# A helical minibinder against a TetR/AcrR family regulator

The target was a TetR/AcrR family transcriptional regulator from a Chloroflexota bacterium, possibly a single domain of the full protein. Its binding site was a largely helical surface in the C-terminal half of the chain, bordered by loops.

Target sequence: MVPTAAVTREQRKTARKEAILAAAQGVFAKKGFDGATIADIATAAGVASGTVYLYYESKIDLFAALNARLWEVFIGAMRNADVPPDVRGGTRARIHAVFATASKHRDLLRLVFLNPDPRTEVARRMSNTDEARVQPLVEILQGGMDAGVVRQADPAMLGRLINSLVIIALYQCFIQRDGEDVHAFEDTVIEMIVGALTPS

The starting design was a 76-residue minibinder that approached this surface with two helices.

Starting sequence: SNRIKFFKEIIEKFKELKQEVEDEIEEIEDDDDDDDDDSDEDQIEFLEYLKKHLNFLIDFFKEQLEEEEEKEEEEE

Structure prediction before any mutation:
């Protein structure tokens, strides 16, 4: 079956955006935000600088898109984890997936947390997306409450708890401790969540 | 009890981290460099975002601690 011209054009647009974004990730990781240029990113992506500008208005837009992609990858990792039905096993599987994702994207995560200039826009977007991060958790938590494995509570409140624990733990692990003792941080976060979710 | 001890330890750890964040904010604000740039404001804004999450976590675990303490008192 041959795709229509519109579908083929949209597929090429998406592929170019992803290639530019992947190149930007590598350049930012190597040079930092301040050291990276659009020309560097275009060269790494194999395109002209004008082509980058078709998709992203600025270096800040590219960085914000990387940050948004990073958080979408975290949400996807939690959703797609193959999880046991019990609270401890499910928490362990999801938190391990989150920390594995953070380890894989360590340089970008650190860059997002420590770079002051893009952080005005990134901090604003992080604040604006806290509720969006909680929403995928609401169905999971409600399912656990319905099954009696999660204590009865407001699922939005429990979702905020998990989001807050993860944000703080990633900061401690990868910013303050420079990625040392990842498994100890995972274990601590898992026990905090299990303690909060387990019925009386 | 082990749960009461666990919650107390968590609350203390988050209070300590909150103090570290507050100290970092104060250090940035006490910089006598007249050339304050947007990076200082961005860093303070991010640290305030972390503090918002720490405040929520402290309050949440204080509530859990109070519930657990009340439960043990009723059982005895």

All structures and changes in binding described here were computed, and none was checked by measurement. Each round mutated the best design so far, called the baseline, and was judged against it.

## Round 1: F56H

F56H altered the binder's second helix, where Phe56 lay against the target's Arg160 and Leu161. The complex bearing it was predicted to be far looser than the baseline, and the mutation was dropped.

No reliable binding arrangement emerged. Histidine keeps a flat ring but is smaller and more polar, so it probably made a poor cover for the leucine and the hydrocarbon stem of the arginine.

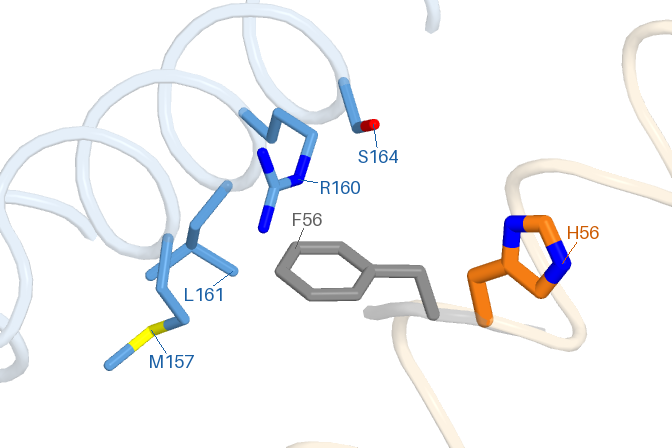
F56H near the target's Met157, Arg160, Leu161 and Ser164, with the old side chain in gray, the new one in orange and target residues in blue. Here and below, any dashes link polar atoms that lie close in one sampled model; a bond that most other predictions lack is treated as absent in the text.

## Round 2: I10S and E45K

I10S replaced a first-helix isoleucine that rested on the target's Met192, and E45K replaced a second-helix glutamate that grazed the target's Thr120. Due to this pair, the modelled interaction was reinforced, and both mutations entered the baseline.

Ser10 only brushed Met192, while Lys45 came just within reach of the target's Asp117. Reversing the charge near an aspartate may have helped, but the contact was marginal and neither mutation was tested alone.

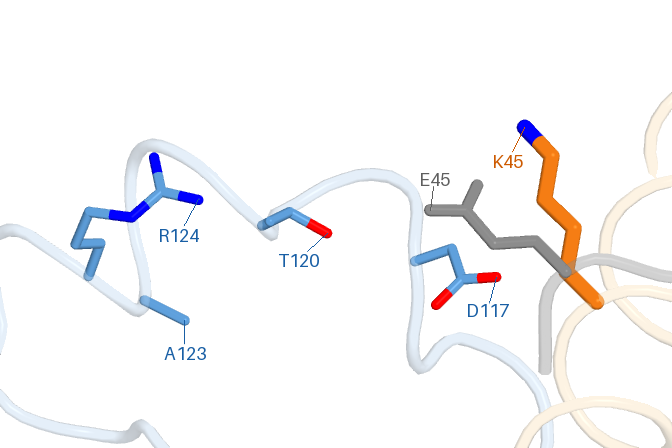
E45K near the target's Asp117, Thr120, Ala123 and Arg124.

## Round 3: L50A

L50A shortened Leu50, which extended from the second helix to the target's Ile168 and Tyr171. The takeaway was that predicted binding deteriorated sharply, so the leucine stayed.

The variant could not be placed on the target with confidence. Alanine's lone methyl group presumably left a gap over two large side chains that leucine had shielded from water.

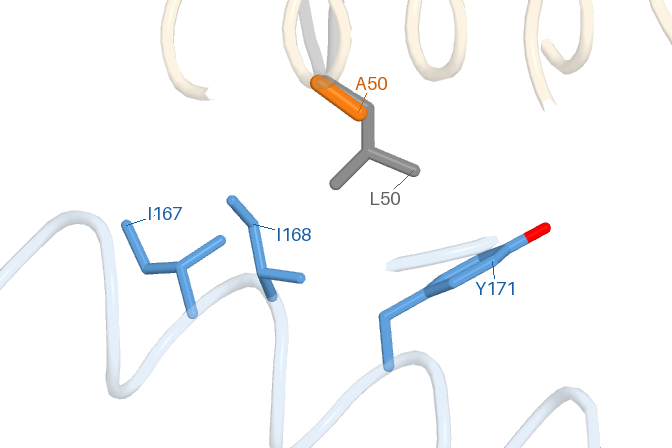
L50A beside the target's Ile167, Ile168 and Tyr171.

## Round 4: F14R

F14R changed the first helix at Phe14, whose ring met the target's Leu165 and Met192. The resulting complex was expected to be much looser than the baseline, and the mutation was discarded.

The calculation gave no dependable picture of the bound state. Neither leucine nor methionine can compensate a charge, so burying arginine against them would probably cost hydration with little in return.

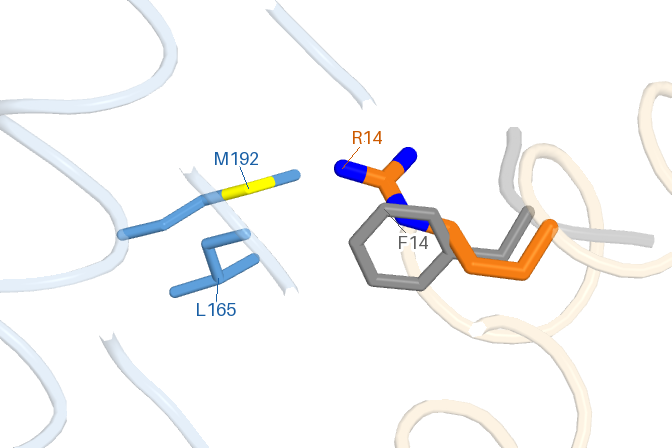
F14R beside the target's Leu165 and Met192.

## Round 5: L17F

L17F enlarged a first-helix leucine that touched the target's Gln172. With this mutation the computed interaction was strengthened, and it was carried forward.

Phe17 kept the contact with Gln172 and also reached the target's Ile168, Tyr171 and Gln176. Elsewhere, the binder's Phe61 settled against the target's Met192. The broader ring apparently filled space that leucine had left open.

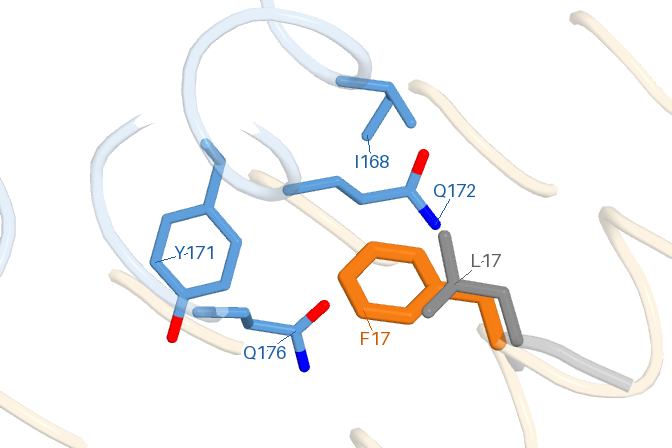
L17F among the target's Ile168, Tyr171, Gln172 and Gln176.

## Round 6: E12K and Q64A

E12K changed a first-helix glutamate with no persistent target contact, while Q64A trimmed a second-helix glutamine that skimmed the target's Arg151. Taken together, they improved predicted binding, and both joined the baseline.

Neither new side chain held on to the target. The binder's Phe6 and His53 gained contacts with the target's Gly195 and Ile167, respectively, and its Arg3 drew near the like-charged Arg151. Hydrogen bonds from the binder's Tyr49 to the target's Arg133 and from His53 to the target's Asp130 disappeared, as did the contact between Phe61 and Met192. These mixed shifts did not explain the gain, and neither mutation could be credited separately.

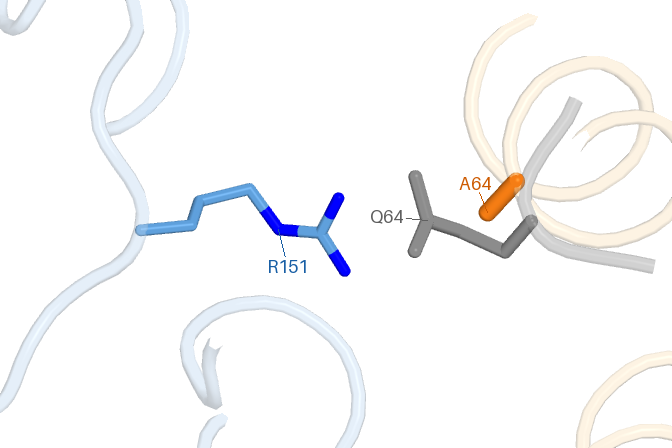
Q64A near the target's Arg151.

## Round 7: K13L and L47F

K13L replaced a first-helix lysine at the fringe of the target's Thr188 and Met192. L47F replaced a second-helix leucine that lightly touched the target's Tyr171. The complex bearing both was predicted to be about as tight as the baseline, and neither was kept.

Leu13 merely grazed Met192, and Phe47 did the same at Tyr171. The binder's Tyr49 recovered its hydrogen bond to Arg133, while His53 left Ile167 and Arg3 moved away from Arg151. The added hydrophobic surface seemingly buried too little to matter, although opposing effects could have cancelled.

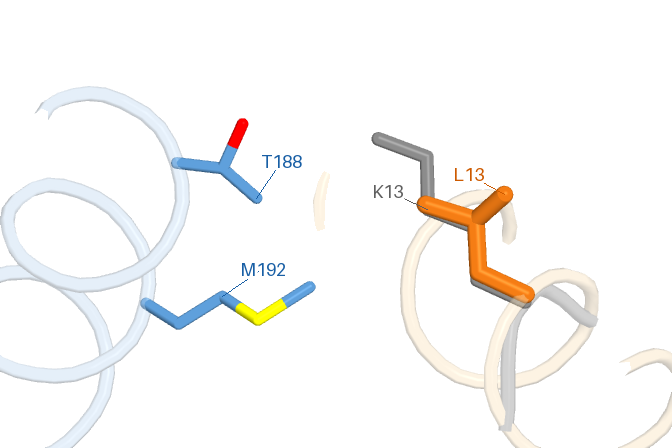
K13L near the target's Thr188 and Met192.

## Round 8: D36R

D36R reversed a charge in the acidic loop between the binder's helices, where Asp36 had no lasting contact with the target. The modelled interaction was essentially undisturbed, and the baseline stood.

Arg36 found no regular partner either. The position was probably too remote from the target for its charge to count.

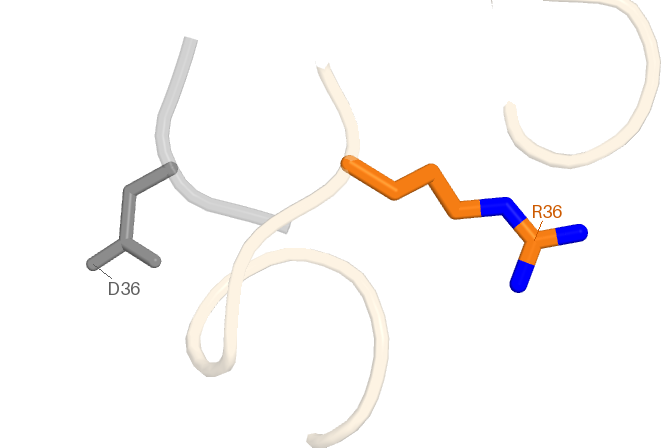
D36R, with the old binder laid onto the new pose and no target residue close enough to be drawn.

## Round 9: R3K

R3K exchanged one basic residue for another at the start of the first helix, where Arg3 sat near the target's positively charged Arg151. Predicted binding deteriorated greatly, and arginine was retained.

Lys3 formed a hydrogen bond to the backbone of the target's Thr198, while the binder's His53 lost contact with Ile167. Trading a potentially repulsive neighbour for a hydrogen bond would ordinarily seem helpful, so the contacts did not account for the decline.

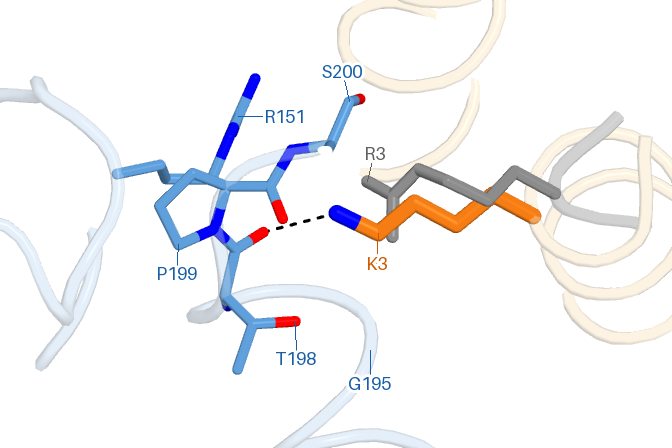
R3K near the target's Arg151, Gly195, Thr198, Pro199 and Ser200.

## Round 10: F6W

F6W enlarged the first-helix ring that lay across the target's Glu191, Met192 and Gly195. This complex was likely to be far looser than the baseline, according to the prediction, and the mutation was rejected.

No convincing bound structure was obtained. A glycine lets a ring come very close to the backbone of a helix, and such a snug fit may have left no room for tryptophan's second ring.

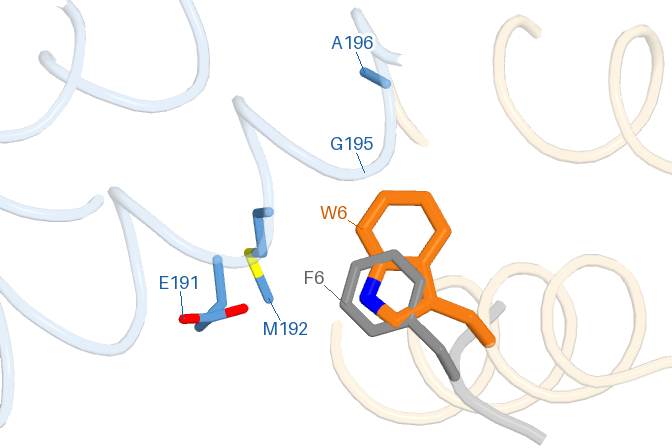
F6W beside the target's Glu191, Met192, Gly195 and Ala196.

## Round 11: F7M and F46N

F7M replaced a first-helix ring that just reached the target's Gly195. F46N replaced a second-helix ring nestled among the target's Phe113, Pro116 and Tyr171. Due to these mutations, the computed interaction was severely undermined, and both were abandoned.

Met7 stayed clear of the target, and Asn46 exchanged the ring's contacts for a hydrogen bond to the backbone of the target's Asn115. The binder's Phe6 lost Gly195, its Phe60 lost the target's Leu158, and Arg3 withdrew from Arg151, although Phe61 regained Met192. Removing a ring from an aromatic cluster was a plausible cause, but the pairing left this unproven.

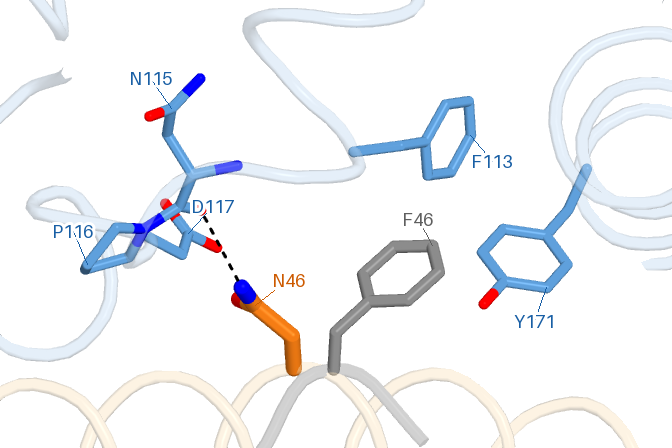
F46N among the target's Phe113, Asn115, Pro116, Asp117 and Tyr171.

## Round 12: F56L

F56L returned to the binder's Phe56, which now spanned the target's Met157, Arg160 and Leu161. The takeaway was a steep fall in predicted binding, and phenylalanine remained.

Leu56 touched only Leu161, which the binder's Leu57 now also contacted. Histidine had offered a smaller, polar ring and leucine a nonpolar side chain with no ring. Together they suggested that this position needed both breadth and hydrophobicity.

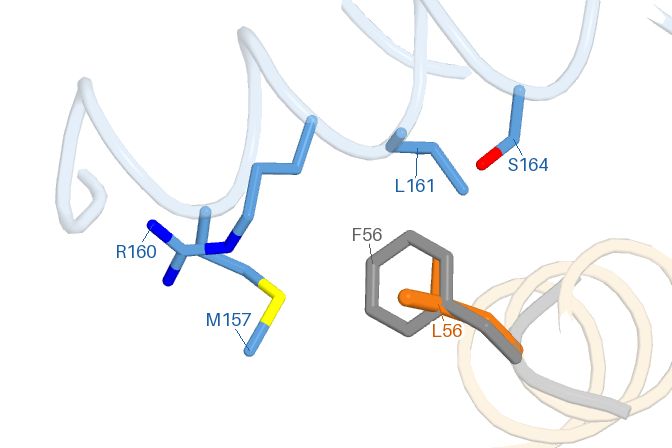
F56L near the target's Met157, Arg160, Leu161 and Ser164.

## Round 13: E67L

E67L removed a glutamate, late in the second helix, that formed a salt bridge with the target's Arg151. The mutant complex was predicted to be looser than the baseline and was set aside.

Leu67 made no sustained contact. The binder's Tyr49 and His53 recovered their hydrogen bonds to Arg133 and Asp130, while His53 left Ile167 and Arg3 left Arg151. Losing the charge pair, which leucine cannot replace, probably outweighed the restored bonds.

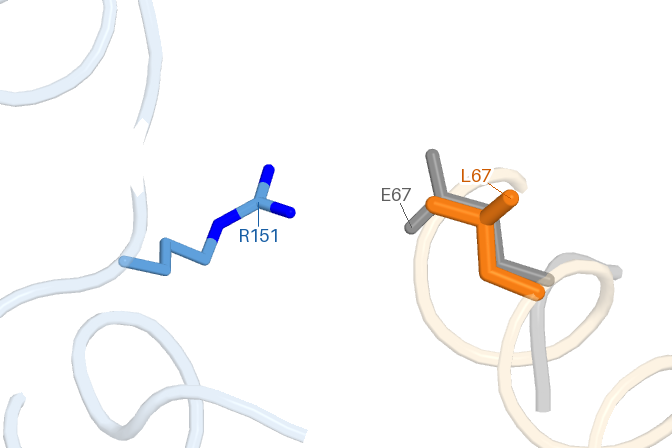
E67L near the target's Arg151.

## Round 14: V21F

V21F enlarged a first-helix valine that had no consistent contact with the target. The modelled interaction was reinforced, and this variant became the baseline.

Phe21 reached the target's Tyr171, as did the binder's Leu47, and the binder's Glu24 formed hydrogen bonds to Tyr171 and Gln176. Phe17, one turn away, gave up Ile168, Tyr171 and Gln176. The benefit therefore seemed to come from reorganized packing that enclosed the tyrosine more fully.

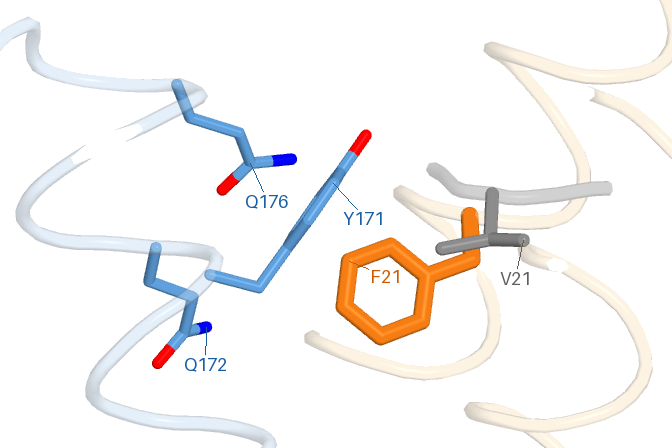
V21F beside the target's Tyr171, Gln172 and Gln176.

## Round 15: R3K

R3K was tried on the baseline containing Phe21, with the binder's Arg3 still close to the target's Arg151. This time predicted binding held roughly steady, and the mutation was not adopted.

Lys3 hydrogen-bonded to the backbone of the target's Gly195 and Thr198, and to the Thr198 side chain. The binder's Phe6 lost Glu191, and its Lys71 lost a hydrogen bond to the backbone of the target's Ser200. These changes may have offset one another. The contrast with round 9 suggested that the effect depended on the rest of the binder, though lysine gave no predicted advantage in either setting.

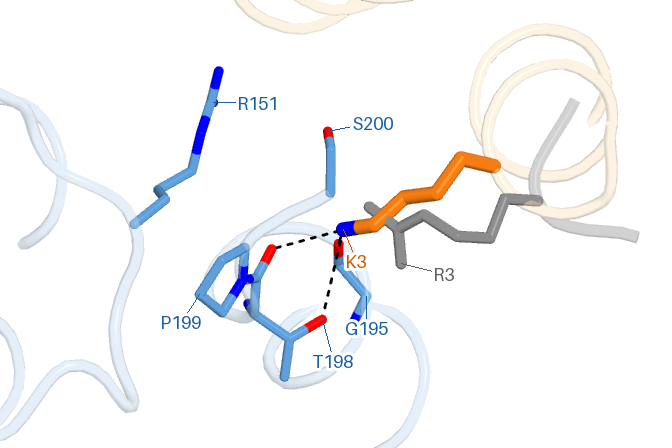
R3K near the target's Arg151, Gly195, Thr198, Pro199 and Ser200.

## What the target asked of a binder

The best design came from round 14 and carried I10S, E12K, L17F, V21F, E45K and Q64A. It was predicted to bind far better than the starting design, with a confidently modelled interface.

Final sequence: SNRIKFFKESIKKFKEFKQEFEDEIEEIEDDDDDDDDDSDEDQIKFLEYLKKHLNFLIDFFKEALEEEEEKEEEEE

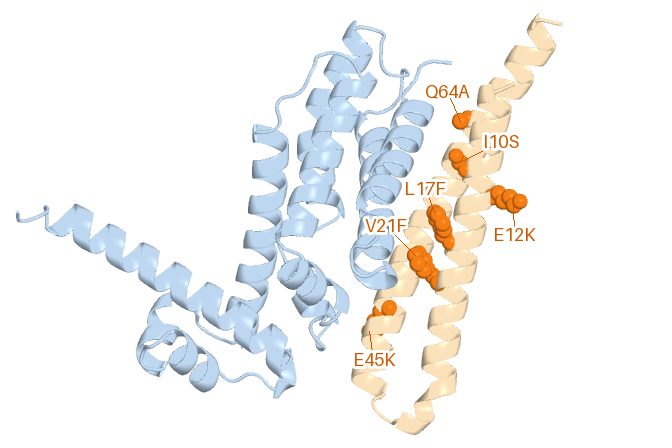
The whole final complex, with the target in pale blue, the binder in pale orange and side chains that differ from the start as orange spheres.

The predictions favored a broad hydrophobic face built from both binder helices. They supported phenylalanine at binder position 6 over the target's Met192 and Gly195, at 14 against Leu165 and Met192, and at 56 across Met157, Arg160 and Leu161. Around the target's Tyr171 and Gln172, they favored the binder's Phe17, Phe21 and Leu50 and, less certainly, Phe46. The binder's Leu54, Leu57, Phe60 and Phe61 completed this face but were never varied.

Among polar contacts, the predictions favored an acidic residue at binder position 67, opposite the target's Arg151. The binder's Glu24, Tyr49 and His53 supplied hydrogen bonds, to Tyr171 and Gln176, Asp130 and Arg133, and Asp130 and Ser164, respectively, though none was tested directly.

The changes to avoid, on computed evidence, were shrinking the hydrophobic anchors, making them polar or charged, enlarging Phe6 to tryptophan and exchanging Arg3 for lysine. Extra bulk was favored where a side chain could reach additional target surface, as at positions 17 and 21.